# A minibinder on the strands and loops of GldH

The surface covered by this binder was a patch of strands and neighboring loops on GldH, a gliding motility lipoprotein from Parabacteroides. Aromatic side chains lay on the strands, with arginines nearby. The binder, a 65-residue miniprotein, met this patch with a loop and its second and third helices.

The target sequence, possibly a single domain of the protein: MTDLSSKLNRATNRKISPKLKGFIVVLFMSLCFSCDQQALYDQYQAIDNTMWGKDKEYYFSFHVDDISVPYNLTFEVRNNNMYPYQNLWLFCNEEQPIGPLKRDTIECVLADEFGKWHGHGISLFQSSFPIRTNYKFEHPGMYTFSFRQGMRDSTLRGIQEIGFRVEKTN

The starting binder: DKEEEIRKIFEKLKKEFEKKNLFPEESPYGDVLLLKAAEKAVEKRFPDDYESSEILWRIFEEYLR

Co-folded model of the target and the binder:
Amino acid sequence: MTDLSSKLNRATNRKISPKLKGFIVVLFMSLCFSCDQQALYDQYQAIDNTMWGKDKEYYFSFHVDDISVPYNLTFEVRNNNMYPYQNLWLFCNEEQPIGPLKRDTIECVLADEFGKWHGHGISLFQSSFPIRTNYKFEHPGMYTFSFRQGMRDSTLRGIQEIGFRVEKTN
Amino acid sequence: DKEEEIRKIFEKLKKEFEKKNLFPEESPYGDVLLLKAAEKAVEKRFPDDYESSEILWRIFEEYLR
Repeated sequence: MTDLSSKLNRATNRKISPKLKGFIVVLFMSLCFSCDQQALYDQYQAIDNTMWGKDKEYYFSFHVDDISVPYNLTFEVRNNNMYPYQNLWLFCNEEQPIGPLKRDTIECVLADEFGKWHGHGISLFQSSFPIRTNYKFEHPGMYTFSFRQGMRDSTLRGIQEIGFRVEKTN
Repeated sequence: DKEEEIRKIFEKLKKEFEKKNLFPEESPYGDVLLLKAAEKAVEKRFPDDYESSEILWRIFEEYLR
């Protein structure tokens, strides 16, 4: 009877500590190695008063040094429940260091047909949309991407933040 | 005159959109759809022509005002 009580105390006090320390050290090292490679550019801008005026243009500027590799360029949207539409259309301009202005229109589908937001969150929903995929910049230098809302609203409610992310493909 | 031709393309499409009621209130991106239709028509008429694209966008910006 005392032998069982002694075994319980010994097992409880000793069986976790050394193995748990080893596991914690390995887990910590895994977290250090799991540090994500920094994007070349990753910035968010708040939409002033959550009211995106028809003529308001938001600019994202970054420097490209390595044009030998492709990049993924991603537009980020953080909308709240006040956004009244399923989608957000954008006018996008790419200003190159050398070359013509590149113009585009982008559809951001934010909700399904039942009005459920695709974005991650509870009251602020984050979605990501490709602008360029496997994109090779033609020249090194400063690039500027700009965005205007392409809805007919003179003031568009419910888009709280937008972002632009530039990272090497891989 | 390339600019005059592009204006005619845009105005024709705008009239078609108005006639077909492609600017409904519940779909407030009819202007973007008009632009995309115009881009397709201008690209067909003037393929790989950056000047034509810039002319169309200027016409579209005037229209948005």

All structures and changes in binding described here came from computation, with none measured at the bench. Each variant carried one substitution and was compared with the parent sequence, meaning the best design up to that point.

## The binder loop and the third helix

The first variant changed Tyr29 to Val in the binder's loop, where the tyrosine had rested against Asn87, Trp89 and Met151 of the target. Predicted affinity decreased. Valine made no lasting contact, and neighboring Pro28 shifted toward the target's Trp89 and Gly150, giving up Tyr85 and a backbone hydrogen bond to Arg152. The binder's Phe23 also left Arg152. A short side chain probably could not span the surface the ring had covered.

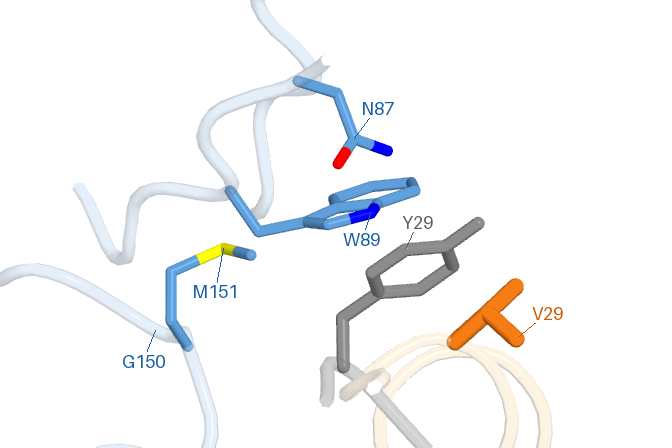
Tyr29 to Val near Asn87, Trp89, Gly150 and Met151, with the old side chain gray, the new one orange and target residues blue. Throughout, dashed lines are the polar contacts of just the one model drawn; a bond that most other predictions lack is treated as absent in the text.

On the third helix, Glu54 formed a salt bridge with the target's Arg103. Changing Glu54 to Ala left computed binding about the same. Alanine had no steady partner, and the contacts of the binder's Phe23 and the Pro28 backbone with Arg152 also lapsed. The salt bridge seemed to contribute little, as often happens when water competes for charged groups.

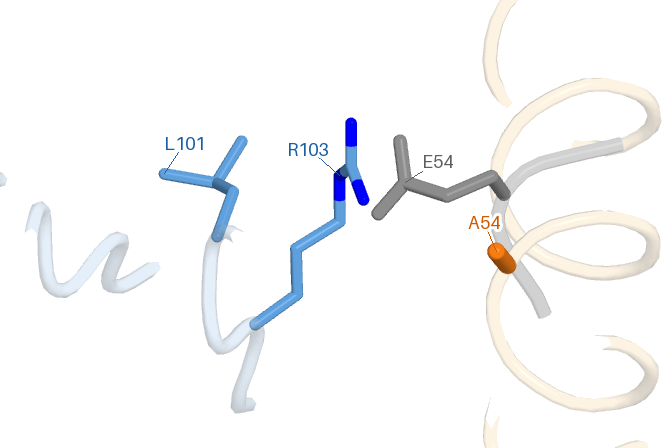
Glu54 to Ala beside the target's Leu101 and Arg103.

Back in the loop, Pro28 lay against the target's Tyr85 and shared a backbone hydrogen bond with Arg152. With Pro28 changed to Tyr, the modelled interface deteriorated sharply. No reliable binding arrangement emerged, so there were no new contacts to interpret. Proline restricts its own backbone, and the loop may have depended on that restraint.

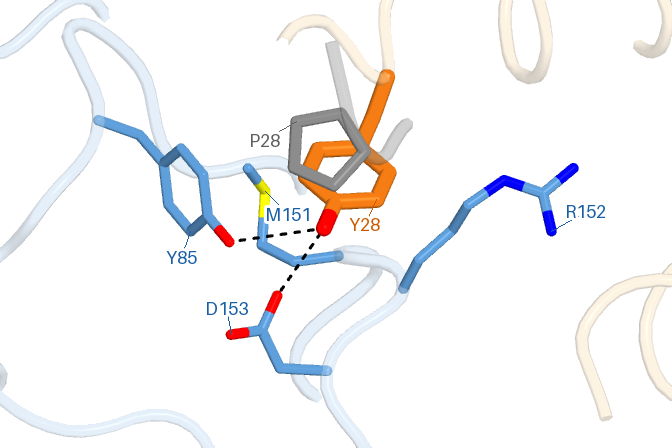
Pro28 to Tyr among the target's Tyr85, Met151, Arg152 and Asp153.

Pro28 to Asn put a small polar side chain in the same spot beside Tyr85. This variant came out behind in the prediction. Asparagine touched the target's Arg152 and hydrogen-bonded to Asp153, but the Tyr85 contact and the backbone bond were gone. The new polar interaction apparently did not repay the loss of proline's shape.

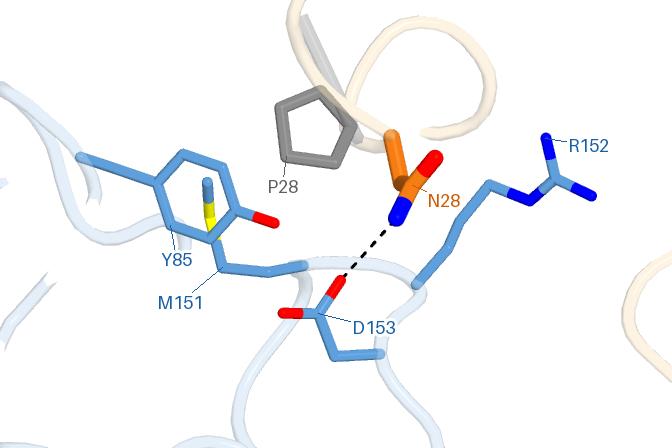
Pro28 to Asn with the target's Tyr85, Met151, Arg152 and Asp153.

Pro28 to Glu replaced the ring that touched Tyr85 with an acid, close to the target's Arg152. Computed binding went down steeply, and the binder could not be placed with confidence. Aromatic, polar and acidic replacements had all fallen short, which suggested a need for proline's compact, rigid ring.

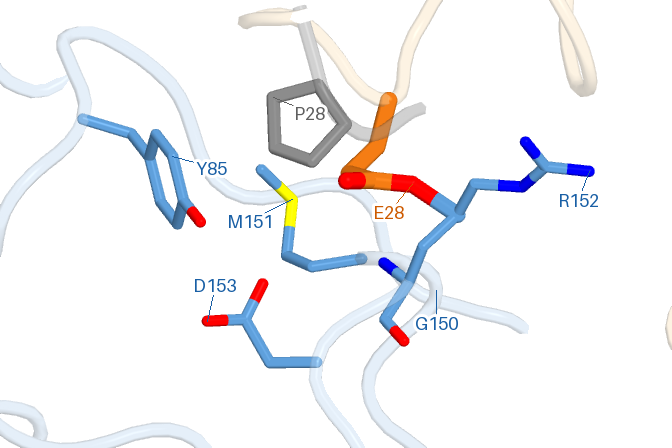
Pro28 to Glu near the target's Tyr85, Gly150, Met151, Arg152 and Asp153.

Farther along the third helix, Glu61 made a salt bridge with the target's Arg148. The substitution of Glu61 to Leu was expected to reduce affinity greatly. The model offered no trustworthy complex. Leucine can neither balance an arginine's charge nor accept its hydrogen bonds, so the lost pairing was a plausible cause.

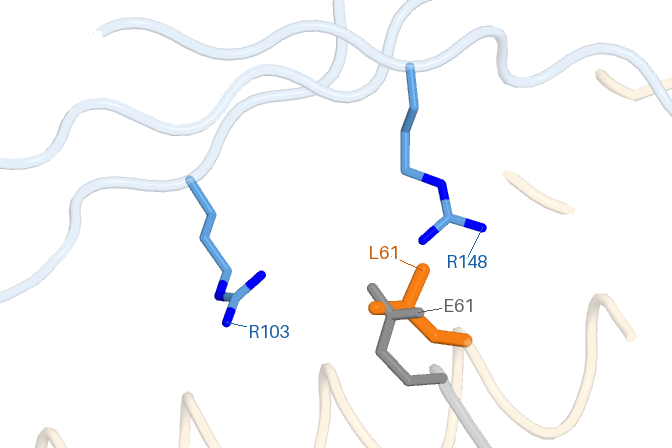
Glu61 to Leu facing the target's Arg103 and Arg148.

Tyr29 to Ile offered a side chain somewhat larger than valine where the ring had covered the target's Asn87, Trp89 and Met151. Predicted affinity fell. Isoleucine reached only Trp89. As with valine, the binder's Pro28 moved onto Trp89 and lost Tyr85 and its backbone bond, while Phe23 left Arg152. Tyrosine's broad ring therefore seemed to hold the surrounding loop in position as well as making contacts of its own.

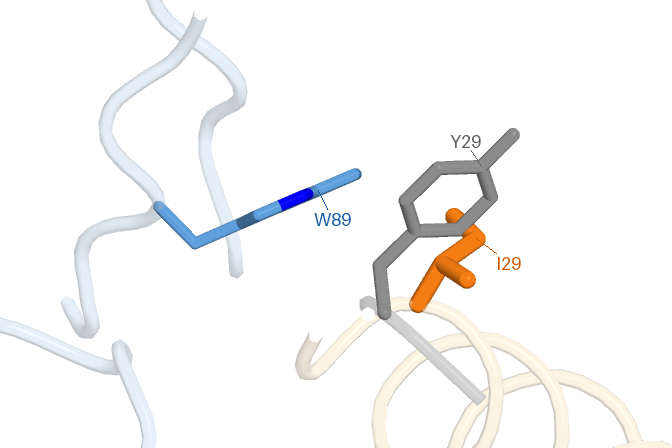
Tyr29 to Ile beside the target's Trp89, with the old binder laid onto the new pose.

## The helices over the target's strands

Lys36, on the second helix, lay along the target's Trp89 and hydrogen-bonded to Thr105. When Lys36 was changed to Leu, computed binding went down. Leucine touched both residues but could not make the hydrogen bond. The binder's Tyr29 also lost Met151, and its Val32 lost Thr105. Lysine probably suited this site because it combines a hydrocarbon stem for the ring with a polar tip for the hydroxyl.

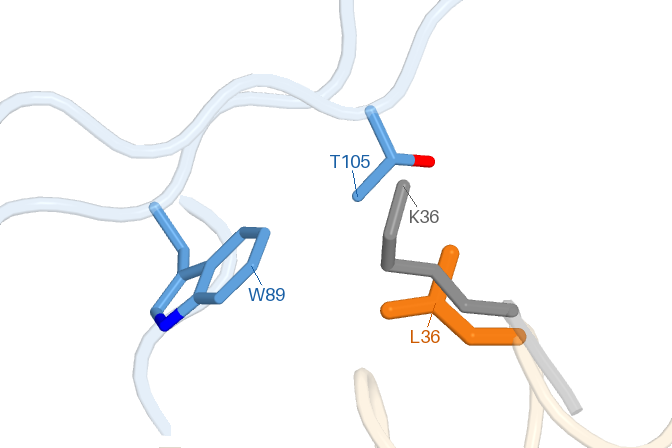
Lys36 to Leu against the target's Trp89 and Thr105.

Glu54 to Leu exchanged the binder's salt bridge to Arg103 for a hydrophobic side chain. The variant finished roughly level with the parent sequence in the prediction. Like alanine, leucine found no consistent contact, which supported the view that this position carried little of the interface.

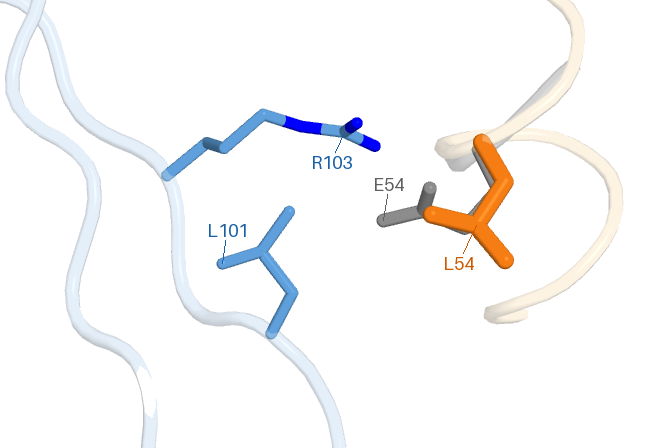
Glu54 to Leu near the target's Leu101 and Arg103.

Phe60, on the third helix, was among the binder's hydrophobic residues gathered around the target's Phe91. Changing Phe60 to Ile caused a large decrease in predicted affinity, and left the binder's placement uncertain. Hydrophobicity alone was apparently insufficient, perhaps because a branched side chain could not reproduce the reach and flat face of the ring.

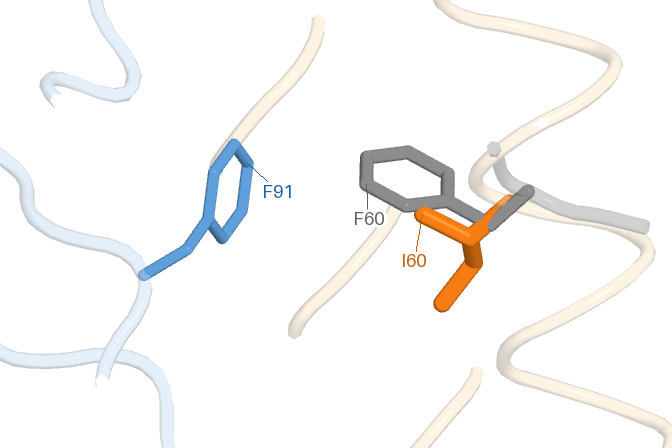
Phe60 to Ile opposite the target's Phe91.

Glu61 to Gln kept nearly the shape of the side chain paired with the target's Arg148 while removing its charge. The variant came out far behind in the prediction, without a dependable bound structure. Since glutamine can still form hydrogen bonds, this result and the leucine one pointed to the negative charge itself. Two similar-looking salt bridges, from the binder's Glu54 and Glu61, had responded very differently to removal.

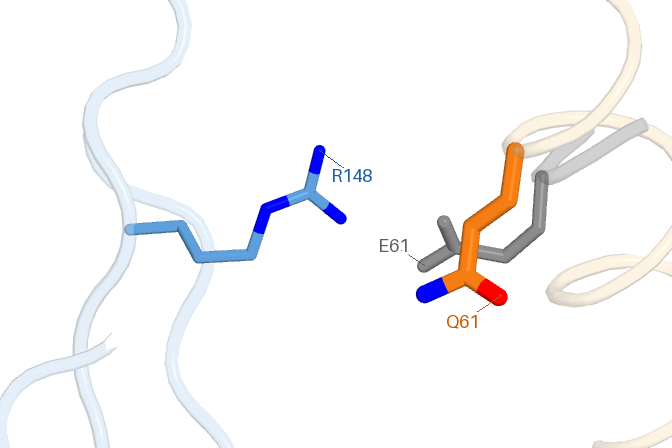
Glu61 to Gln beside the target's Arg148.

## Around the target's Arg152 and Phe91

Ser27 sat just before Pro28 in the binder's loop and had no regular contact with the target. With Ser27 changed to Ala, predicted affinity increased, and this variant became the parent sequence. Alanine made no steady contact either, so the contacts did not explain the gain. Its methyl group may have favored a loop shape suited to binding.

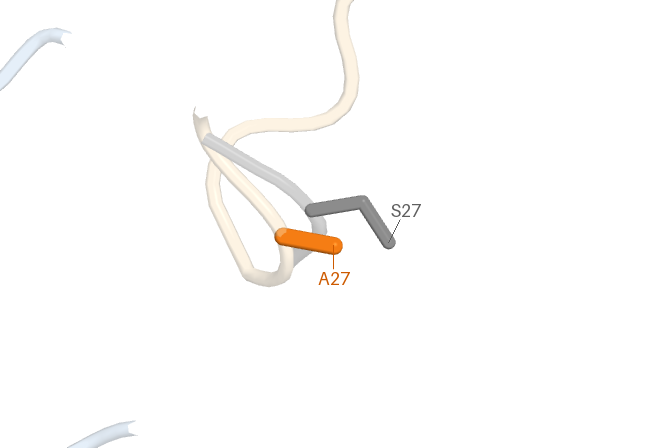
Ser27 to Ala, with no target residue close enough to be drawn.

In the new parent sequence, Phe60 to Glu put an acid in place of the ring that met the target's Phe91. The modelled interface deteriorated severely, and no convincing complex was found. Burying a charge among hydrophobic groups is costly, but given the isoleucine result, losing the ring could have been enough.

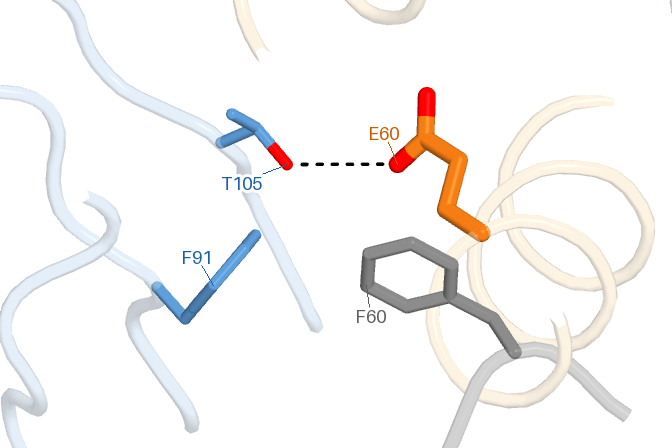
Phe60 to Glu near the target's Phe91 and Thr105.

Asp31, early in the second helix, pressed against the target's Arg152 and formed a salt bridge with it. Asp31 to Trp was expected to reduce affinity by a wide margin. Tryptophan still touched Arg152, but without the charge pairing. Elsewhere, the binder's Tyr50 gained a hydrogen bond to the Leu101 backbone and Glu61 a salt bridge to Arg103, while Pro28 lost a contact with Met151. Those gains evidently did not offset the missing charge, the added bulk, or both.

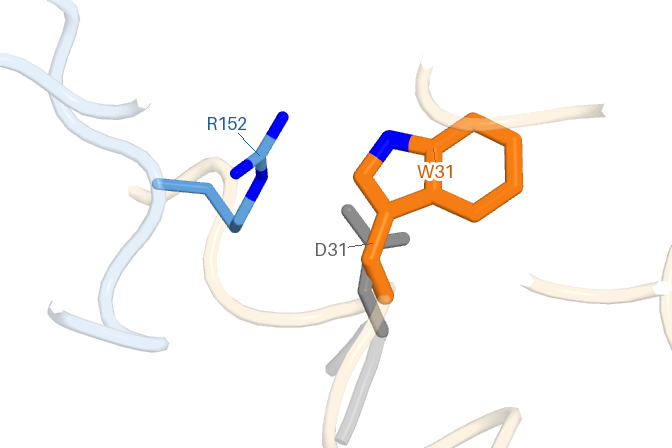
Asp31 to Trp against the target's Arg152.

Next to that aspartate, Gly30 had no persistent contact with the target. Changing Gly30 to Ala made computed binding go up, and the substitution joined Ala27 in the parent sequence. Alanine only grazed Arg152, and the binder's Pro28 lost its contact with Met151, so direct packing was an unlikely explanation. Alanine favors helices much more than glycine does, and it may have steadied the turn that presented Asp31 and Val32.

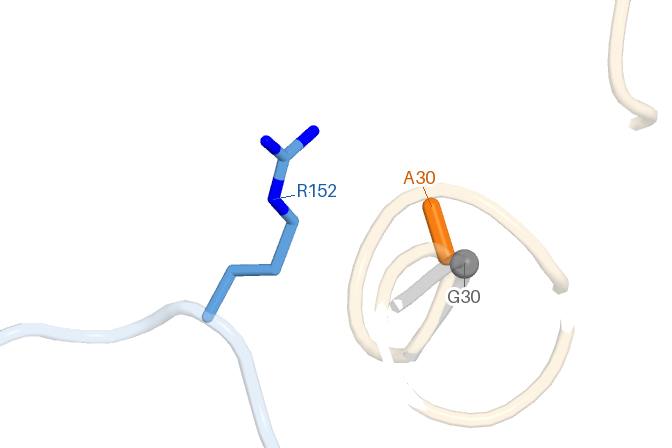
Gly30 to Ala near the target's Arg152.

At the end of the third helix, Leu64 leaned on the target's Phe91. Leu64 to Met made no appreciable difference to predicted affinity, and leucine was retained. Methionine kept the Phe91 contact, while the binder's Glu54 packed against Arg103. Either hydrophobic side chain seemed adequate here.

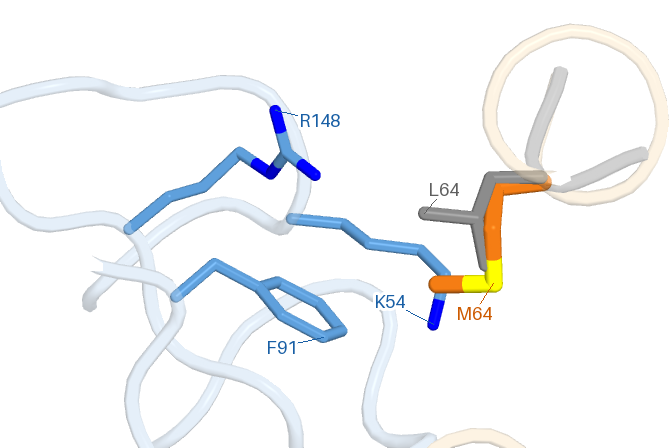
Leu64 to Met among the target's Lys54, Phe91 and Arg148.

Ala27 to Gly removed a methyl group from the binder's loop that by now just brushed the target's Arg152. Computed binding dropped dramatically, and the model could not settle on a bound position. So faint a contact hardly accounted for this. More likely, glycine left the loop too flexible, consistent with both serine and alanine having supported a bound structure.

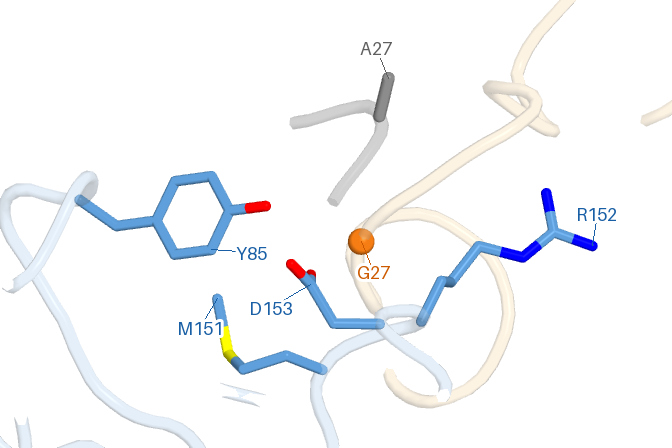
Ala27 to Gly near the target's Tyr85, Met151, Arg152 and Asp153, with the variant laid onto the earlier design's pose.

Ala30 to Glu introduced an acid where the binder only skimmed the target's Arg152. The modelled interface was about as good as before, so alanine stayed. Glutamate packed against Arg152 and formed a salt bridge, and the binder's Tyr63 gained a hydrogen bond to the same arginine. With Asp31 already paired there, extra partners may have added little. Glutamate also suits helices, which fitted the idea that replacing glycine was what mattered.

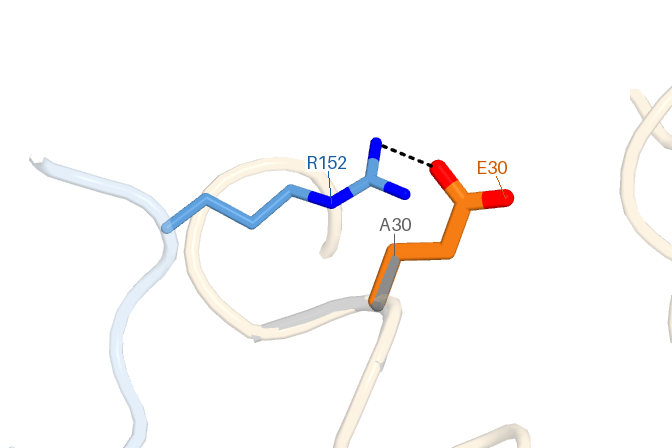
Ala30 to Glu beside the target's Arg152.

## The second helix at the target's Trp89 and Thr105

Lys36 to Asp shortened and reversed the charge of the binder side chain that lay on Trp89 and bonded to Thr105. This variant came out behind in the prediction. Aspartate held on to neither residue. Together with leucine, it suggested that the site needed both length and a hydrogen-bond donor.

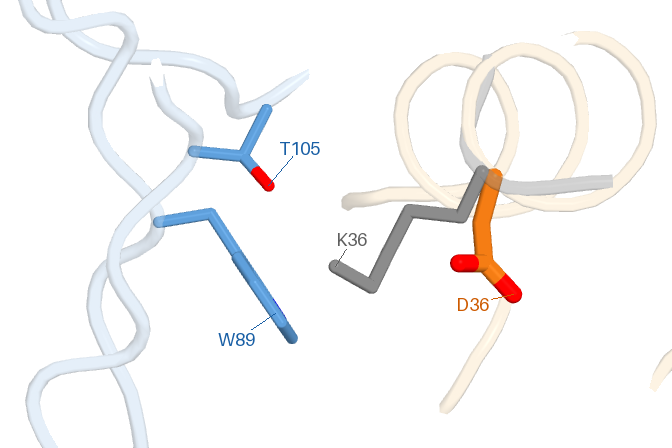
Lys36 to Asp near the target's Trp89 and Thr105.

## The whole interface

The best design carried Ser27 to Ala and Gly30 to Ala. It came out far ahead of the starting binder in the prediction, with a confidently modelled interface.

Its sequence: DKEEEIRKIFEKLKKEFEKKNLFPEEAPYADVLLLKAAEKAVEKRFPDDYESSEILWRIFEEYLR

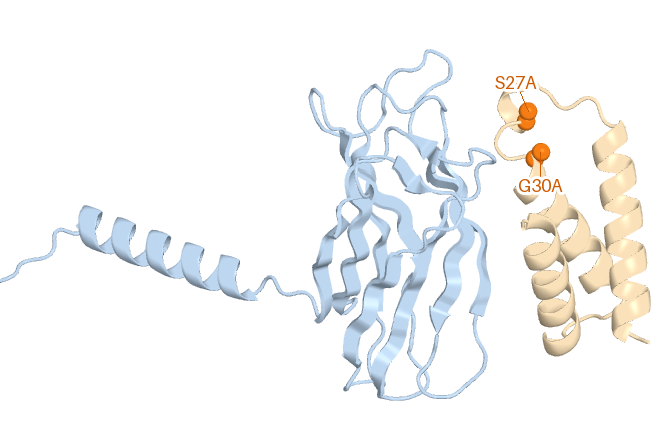
The final complex, with the target pale blue, the binder pale orange and the side chains at Ala27 and Ala30 as orange spheres.

The predictions favored hydrophobic coverage of the target's Phe91 and Trp89. On the binder, that meant an aromatic ring at 60, the broad ring of Tyr29, leucine or methionine at 64, and the long, polar-tipped Lys36 reaching Thr105. The binder's Val32, Leu35 and Trp57 also packed in this region, and Tyr50 met the target's Pro100 and Leu101, but these were never varied.

Around that core, the predictions favored acids at binder positions 31 and 61, paired with the target's Arg152 and Arg148. Position 54 tolerated losing its charge, and an extra acid at 30 brought no clear benefit. They also favored Pro28 against the target's Tyr85, with alanines at 27 and 30 that probably supported the binder's local shape. On this computed evidence, the changes to avoid were glycine at 27 or 30, replacing Pro28, trading the rings at 29 or 60 for smaller side chains, removing the acids at 31 or 61, and giving up the reach and hydrogen bond of Lys36.